This walkthrough follows one nanobody as its sequence was changed a little at a time against a single target: 23S rRNA (pseudouridine1915-N3)-methyltransferase from Candidatus Poseidoniales, an enzyme that methylates ribosomal RNA. Every structure and every effect on binding described here was computed, not measured in a laboratory. Whether any of these designs really binds is unknown.

Target sequence: MCFLLASKRPPTHGLPSHRFPMIFCFVLGLHQGERFRQSMARVTVHFHGIPKEKAYRELIDMYAKRLKNRGVKIEFHSDKLSINAYVDRLDKLKGTLIFLDEGGELMDSIEFSNRVGRWKMETDETHLAIGPADGWPKAGDTFRRNRLSLSPLTFPHEMASSMLVEQLYRATEILRGSEYHKA

Starting nanobody: QVQLVESGGGLVQAGGSLKVSCAASGRTSSIYAMAWFRQAPGKEREFVSGILPEYITQYADSVKGRFTISRDNTKNTVSLQMDSLKPEDTAVYYCAASLDRGANPFKLEEYAYWGQGTQVTVSS

Co-folded model of the target and the binder:
């Protein structure tokens, strides 16, 4: 940005031009540096275990594939991790950690898309964690965590997992102005 | 038949970075899980990181946050970017593939195809 703004042609006697900084890499380097950082995945979804039910797994796989290059990644963690070990792993992640929990913040699809858009613009990563099938630890700090809720209804663990991935895809479609979200 | 060939190993100082890559050939359209395992001298081969065709990833605790796996389904390659390397990361790194969509990507016995391995050495 810095050097290469201008025309190489200064005008007349009042020479503009200056000495422009030219179009060389360091003007663009500030933006290129930002683009380089922004090309990394900005949102990572964490699952405890691998989905066992074929129908839910197929939904997760379909939307995960569509999320390629949309700044959203998905990670499966071994279901042999105890609940506390899983939480300890999540607590070591850099960036913002948000638990999916029925007592968390509710929002509609437009609000969620706006939130996803803000996460993708931040310098720190955002991690969305789905709890183990038996739920988050009752003891400890769950109520103090950043939490999101998909619905006031209760769903099977793997259905909630597939819903989260679909809602992330819907959010990316809303952000790009497609007709996928027809509301 | 699937063949896997690793590249990119070498010697690097602690704190440094290295990238290893694995190219698959043969009946690559049937590949499901691809993973990196490693084996240090005198130790069992252990899971490092995996990636599915849908780009869903898995990481061992010892490498989470330092290693990044990626996959190019068009080129049939998988790569492992290893940052903040420690002497404990010294090992032969093996690329592995499974064709079974029911496979547990964390389990070594699920992988039927293996590369020859590439040595990574991290000096202190």

Residues are numbered sequentially along each chain as shown, not by an antibody numbering scheme.

In the starting model, the second binding loop (CDR2) did much of the work. Ile56 sat against the target's Ala64, Ile74 and Phe76, with Leu52 and Gln58 also on Phe76. Thr57 paired backbone to backbone with the target's Ile74 and Phe76, and its side chain hydrogen-bonded to the backbone of Ile74. Tyr59 lay on Glu75 while its own backbone hydrogen-bonded to Arg89, and Tyr55 lay on Lys68. Glu54 sat close to the target's Asp61, an awkward meeting of two negative charges.

Around this core, Tyr32 in CDR1 hydrogen-bonded to the target's Arg57. In the framework, the binder's own Asp61 formed a salt bridge with Arg89, and Lys64 formed one with Glu75. In CDR3, Pro105 rested on Ile50, and Phe106 covered Ile50, Phe76, His77 and Ser78.

Each round changed the parent, meaning the best design so far. A change was carried forward only if the new design was predicted to be better.

## Round 1: Ile56→Leu/Thr57→Tyr

Both changes fell in CDR2, on neighbors at the center of the interface. Ile56 filled the greasy patch formed by the target's Ala64, Ile74 and Phe76. Thr57 held the Ile74 backbone with its side chain.

Set against the parent, the pair was predicted to underperform it by a wide margin, so the starting design remained the parent. The model found no trustworthy placement for the variant, which leaves no new contacts to read. Tyrosine is far bulkier than threonine and may not have fitted at 57, but the two changes were not separated.

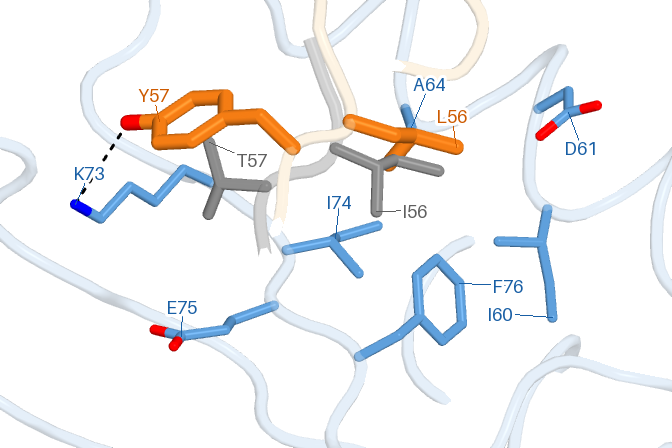
Close-up of Ile56→Leu/Thr57→Tyr near the target's Ile74, Glu75 and Phe76, with the old side chains in gray, the new ones in orange and the target's residues in blue. The close-ups each come from a single predicted structure, whose polar contacts are dashed; only those that persist from model to model count as bonds in the text.

## Round 2: Ile56→Trp/Arg101→Val

Ile56 was changed again, this time to a large aromatic residue. The second change was in CDR3, where Arg101 only grazed the target's Asp61.

Binding was evaluated for the pair, which was predicted to hurt it severely; the parent stayed as it was. The modelled pose was too uncertain to interpret. Tryptophan is much larger than isoleucine and may have been too big for the space beside Ala64 and Ile74, though the loss of arginine's charge could also have mattered.

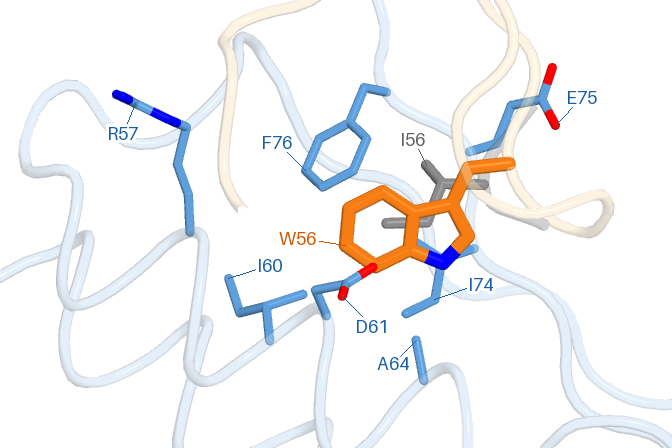
Close-up of Ile56→Trp near the target's Ala64, Ile74 and Phe76.

## Round 3: Leu52→Ser

This single change in CDR2 replaced a greasy side chain, one that rested on the target's Phe76, with a small polar one.

The change appeared to improve predicted binding to the target, and Ser52 was carried forward into a new parent. Ser52 itself made no steady contact, and Tyr32 lost its hydrogen bond to Arg57. Meanwhile Arg101 formed a salt bridge with the target's Asp61 and lay against Arg57, despite their like charges. The new salt bridge may have outweighed what was lost.

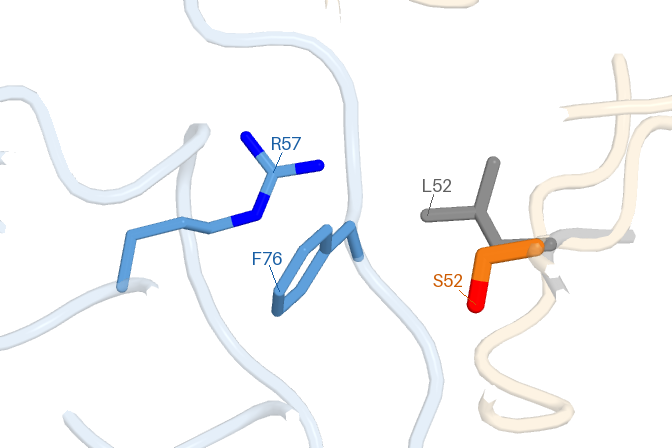
Close-up of Leu52→Ser near the target's Arg57 and Phe76.

## Round 4: Glu54→Asp

Glu54, in CDR2, lay against the target's Asp61 and Lys65. Aspartate carries the same negative charge on a shorter side chain.

Verdict: an impaired binder, by a large predicted margin, and Glu54 was kept. No pose could be assigned with confidence. Since the charge was unchanged, the shorter reach is the likelier cause.

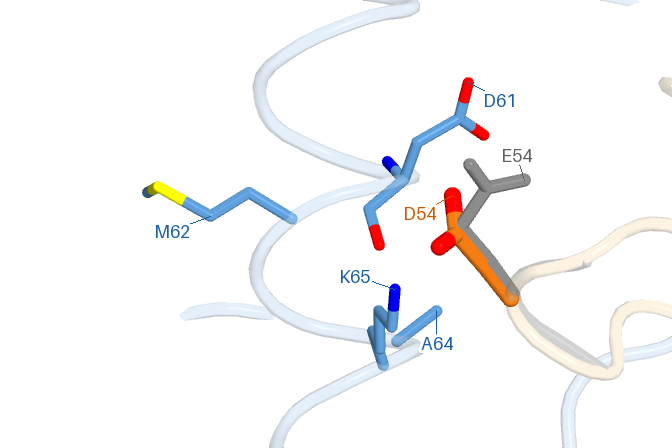
Close-up of Glu54→Asp laid onto the earlier design's pose, near the target's Asp61 and Lys65.

## Round 5: Ala103→Leu/Asn104→Tyr

These neighbors sit in CDR3. Ala103 made only slight contact with the target's Ile50, and Asn104 had no steady partner, so both positions seemed to have room for something larger.

Against the parent, the double change was predicted to fall far short, and neither residue was carried forward. The variant had no reliable modelled position. Two bulky side chains in place of small ones may have crowded the loop, but the result does not show which mattered more.

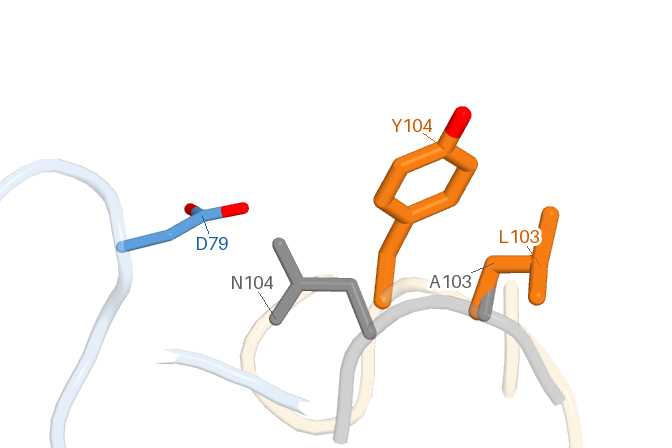
Close-up of Ala103→Leu/Asn104→Tyr laid onto the earlier design's pose, near the target's Asp79.

## Round 6: Phe106→Leu

Phe106, in CDR3, lay against the target's His77 and Ser78 in this parent. Leucine is also greasy, but smaller and without an aromatic ring.

When binding was evaluated, this one change was predicted to hurt it badly, and Phe106 stayed. The model gave no dependable picture of the variant at the interface. The loss of the flat aromatic ring beside His77 is a plausible reason.

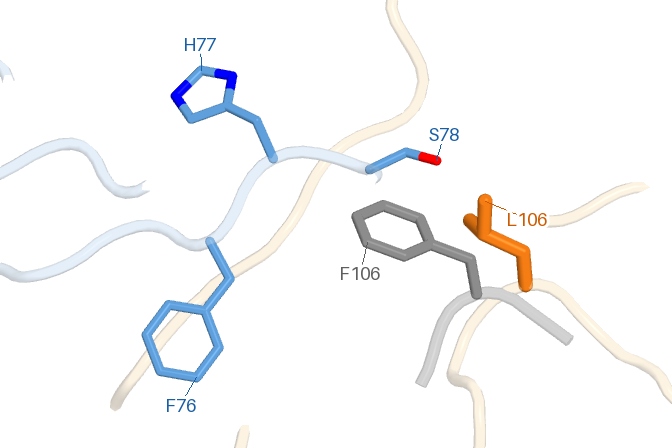
Close-up of Phe106→Leu laid onto the earlier design's pose, near the target's Phe76, His77 and Ser78.

## Round 7: Ser52→Leu/Lys107→Glu

The first change restored the original leucine at 52, where serine had no steady contact. The second, in CDR3, reversed the charge of Lys107, which only brushed the target's Lys80.

Together the changes appeared to have almost no effect on predicted binding, and the parent was retained. Leu52 returned to Phe76, Glu107 formed a salt bridge with Lys80, Tyr32 regained its hydrogen bond to Arg57, and Phe106 reached Phe76. In exchange, Glu54 lost Lys65 and Arg101 no longer lay against Arg57. Gains and losses may simply have balanced.

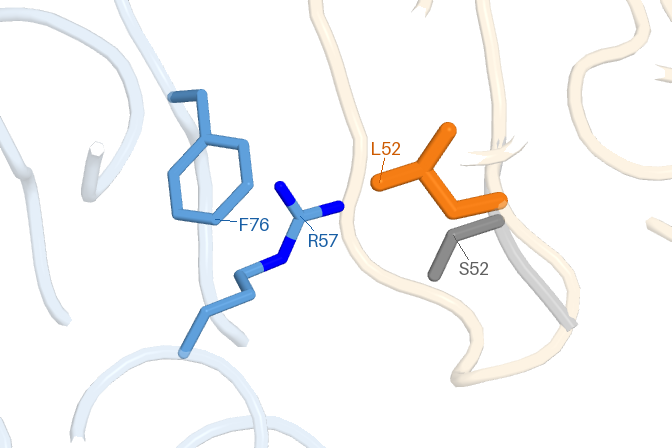
Close-up of Ser52→Leu near the target's Arg57 and Phe76.

## Round 8: Arg101→Trp

In the parent, Arg101 held a salt bridge with the target's Asp61 and lay against Arg57. This round tested a large aromatic residue there, with nothing else altered.

Verdict: a much impaired binder, as predicted, so Arg101 stayed. The variant could not be placed convincingly. Tryptophan has no positive charge, so it could not have kept the salt bridge with Asp61.

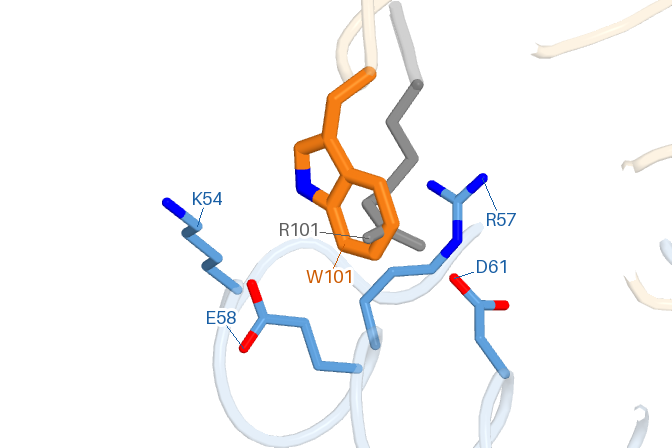
Close-up of Arg101→Trp laid onto the earlier design's pose, near the target's Arg57 and Asp61.

## Round 9: Ile56→Leu/Arg101→Tyr/Ala103→Arg

This round combined leucine at 56, in the patch around Ala64, Ile74 and Phe76, with two CDR3 changes. Arg101 held Asp61, and Ala103 barely reached Ile50.

Measured against the parent, the triple change was predicted to be far weaker, and none of it was kept. Again there was no pose worth reading. Tyrosine, like tryptophan, cannot replace arginine's charge opposite Asp61, although the other two changes may have contributed.

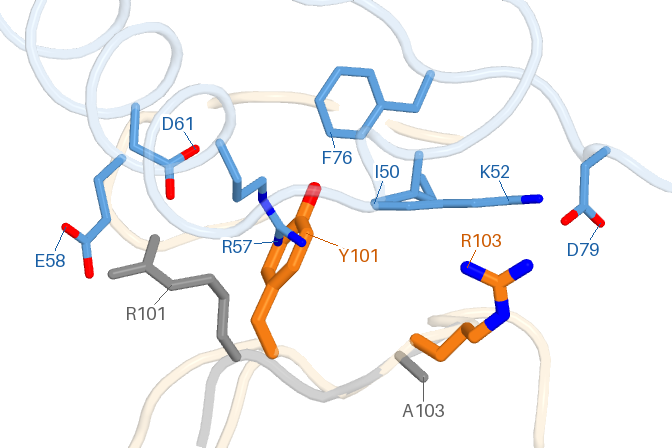
Close-up of Arg101→Tyr/Ala103→Arg laid onto the earlier design's pose, near the target's Ile50, Arg57 and Asp61.

## Round 10: Thr57→Val/Tyr59→Gln/Arg101→Lys

Valine is close to threonine in size but has no hydroxyl group. Thr57 used its side chain to hold the Ile74 backbone, Tyr59 lay on Glu75, and Arg101 bridged to Asp61. Lysine at 101 kept the positive charge.

Binding was evaluated for the set, which was predicted to harm it greatly; the parent did not change. The computed placement was too doubtful to give contacts. Valine could not have made threonine's side-chain hydrogen bond, which may be part of the answer, but three changes came together.

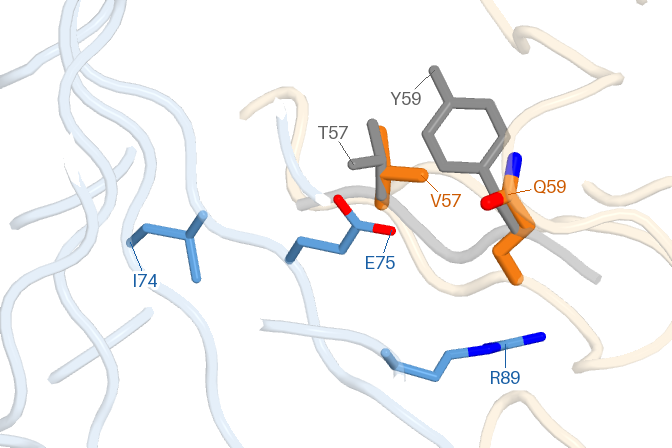
Close-up of Thr57→Val/Tyr59→Gln near the target's Ile74, Glu75 and Arg89.

## Round 11: Asn104→Asp/Phe106→Trp

Both changes were in CDR3. Asn104 had no steady contact, while Phe106 covered His77 and Ser78. One change added a negative charge, and the other a larger aromatic surface.

The pair appeared to improve predicted binding to the target, and both residues were carried forward. Asp104 formed a salt bridge with Lys80, and Trp106 spread over Ile50, Phe76, His77 and Ser78. New charge pairing and broader aromatic cover both fit the result, but their shares cannot be separated.

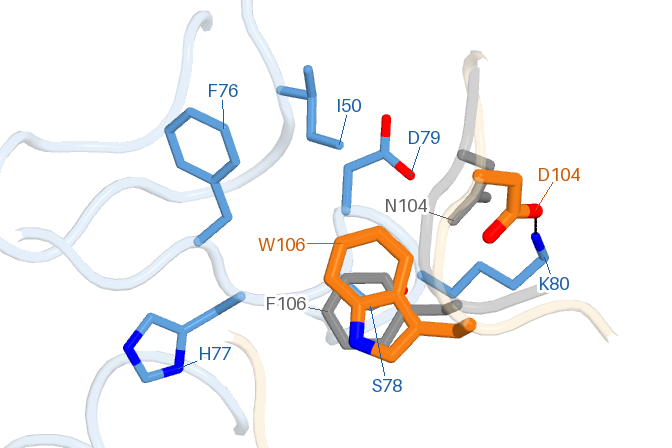
Close-up of Asn104→Asp/Phe106→Trp near the target's Phe76, His77 and Lys80.

## Round 12: Tyr32→Glu/Gln58→Met/Gly102→Asp

These changes covered all three binding loops. In this parent, Tyr32 hydrogen-bonded to the target's Arg57, Gln58 lay on Phe76, and Gly102 just touched Arg57.

Verdict: an improved binder, by prediction, and all three changes entered the new parent. Glu32 had no steady contact, Met58 stayed on Phe76, and Asp102 grazed Lys54. Ile56 added contact with Glu75, while Arg101 moved off Arg57. Methionine's nonpolar side chain may suit Phe76 better than glutamine's polar one, but the contacts do not fully explain the gain.

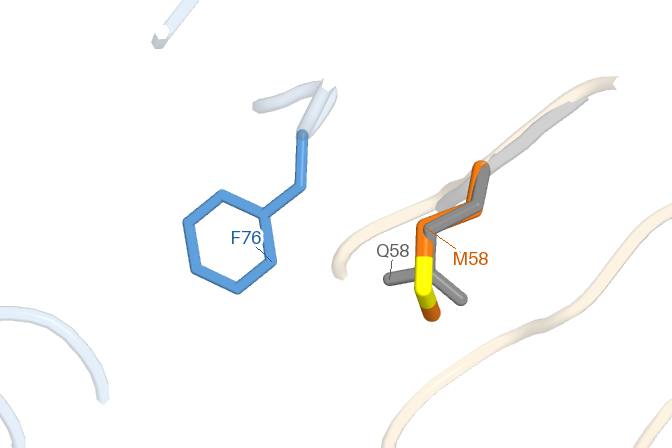
Close-up of Gln58→Met near the target's Phe76.

## Round 13: Met58→Leu/Asp104→Asn/Lys107→Glu

Met58 lay on Phe76, Asp104 bridged to Lys80, and Lys107 sat near Lys80 with a like charge. The set removed a negative charge at 104 and introduced one at 107.

Compared with the parent, the set was predicted to perform far worse, and it was dropped. Leu58 touched Ile50 as well as Phe76, Asn104 hydrogen-bonded to Asp79, and Glu107 took over the salt bridge with Lys80. But the whole pose shifted, and Glu54 left Asp61 and Lys65 for Lys54 and Arg57. These local contacts look favorable, so they do not explain the large predicted loss.

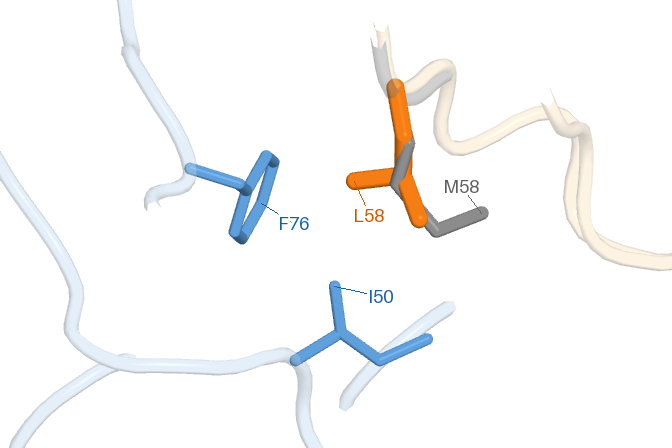
Close-up of Met58→Leu near the target's Ile50 and Phe76, with the old binder laid onto the new pose.

## Round 14: Pro105→Leu

Pro105, in CDR3, rested on the target's Ile50. Leucine is also nonpolar but more flexible.

Binding was evaluated for this lone change, which was predicted to hurt it heavily, and Pro105 was kept. The model offered no firm pose. Because leucine is greasy too, the loss of proline's stiffness may matter more than any loss of nonpolar character.

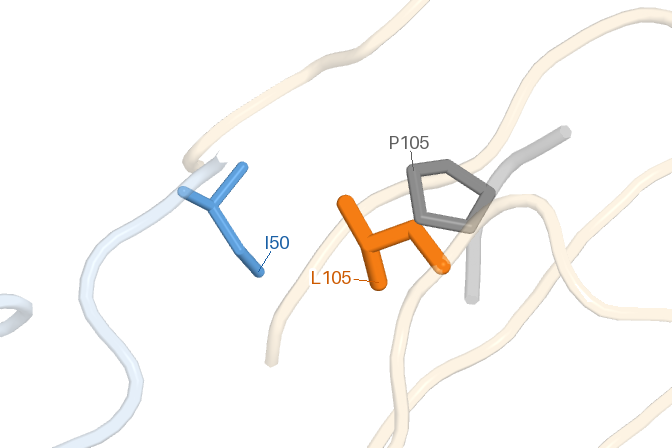
Close-up of Pro105→Leu near the target's Ile50.

## Round 15: Tyr55→Asn/Thr57→Phe/Tyr59→Val

All three changes were in CDR2. Tyr55 lay on Lys68, Thr57 held the strand at Ile74 and Phe76, and Tyr59 lay on Glu75 with its backbone bonded to Arg89.

The set appeared to impair predicted binding severely, and the parent stood. Asn55 only skimmed Asp61 and Lys65, Phe57 scarcely met Phe76, and Val59 had no steady contact. The pose shifted, with Glu54 now bridging to Arg57. Phenylalanine lacks threonine's hydroxyl, which may have helped loosen the strand pairing, though no single change can be blamed.

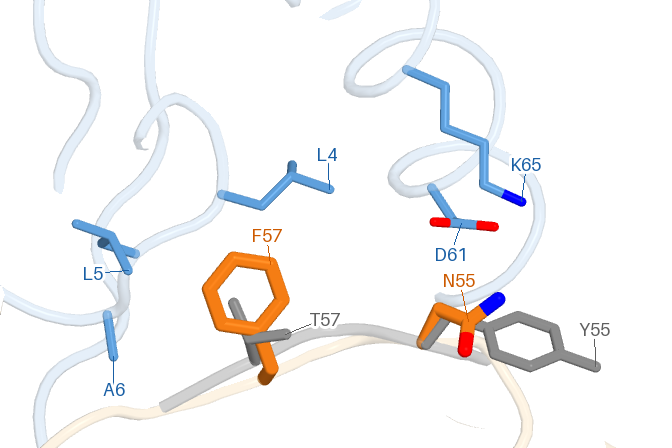
Close-up of Tyr55→Asn/Thr57→Phe near the target's Asp61 and Lys65, with the old binder laid onto the new pose.

## The design that came out ahead

The best design was the parent left by round 12. It carried Tyr32→Glu, Leu52→Ser, Gln58→Met, Gly102→Asp, Asn104→Asp and Phe106→Trp, and was predicted to be far better than the start, with a confident modelled interface.

Final nanobody: QVQLVESGGGLVQAGGSLKVSCAASGRTSSIEAMAWFRQAPGKEREFVSGISPEYITMYADSVKGRFTISRDNTKNTVSLQMDSLKPEDTAVYYCAASLDRDADPWKLEEYAYWGQGTQVTVSS

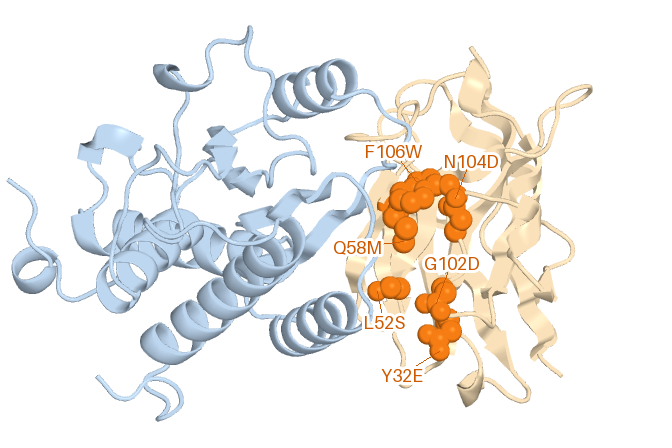
The whole final complex, with the target in pale blue, the binder in pale orange and the side chains that differ from the start shown as orange spheres.

## What this target wants from a binder

The predictions favor a CDR2 that lies along the target's Ile74 to Phe76 strand. Position 56 favors isoleucine: leucine and tryptophan both appeared in failed sets, though never alone. Position 57 favors threonine, small and able to hydrogen-bond; tyrosine, valine and phenylalanine all appeared in losing sets. Tyrosines at 55 and 59 are best left alone, with the same caution about combined changes. Methionine at 58 is a reasonable choice against Phe76, but was not tested by itself. Position 52 does not need a greasy residue, since serine alone was predicted to be better.

Charge needs care over reach as well as sign. At 54, glutamate is favored over the shorter aspartate, a change tested alone. At 101, arginine suits the target's Asp61: tryptophan failed alone, and valine, tyrosine and lysine failed in combinations. An acidic residue at 104 can pair with Lys80. Glutamate at 107 can do so too, yet brought no clear predicted benefit.

In CDR3, position 106 wants a broad aromatic residue over Phe76, His77 and Ser78. Leucine alone was predicted to be much worse than phenylalanine, while tryptophan came with a gain shared with Asp104. Proline at 105 should stay against Ile50. The main things to avoid are bulk at 57, loss of arginine at 101, and swaps at 105 or 106 that keep the grease but lose the stiffness or the ring.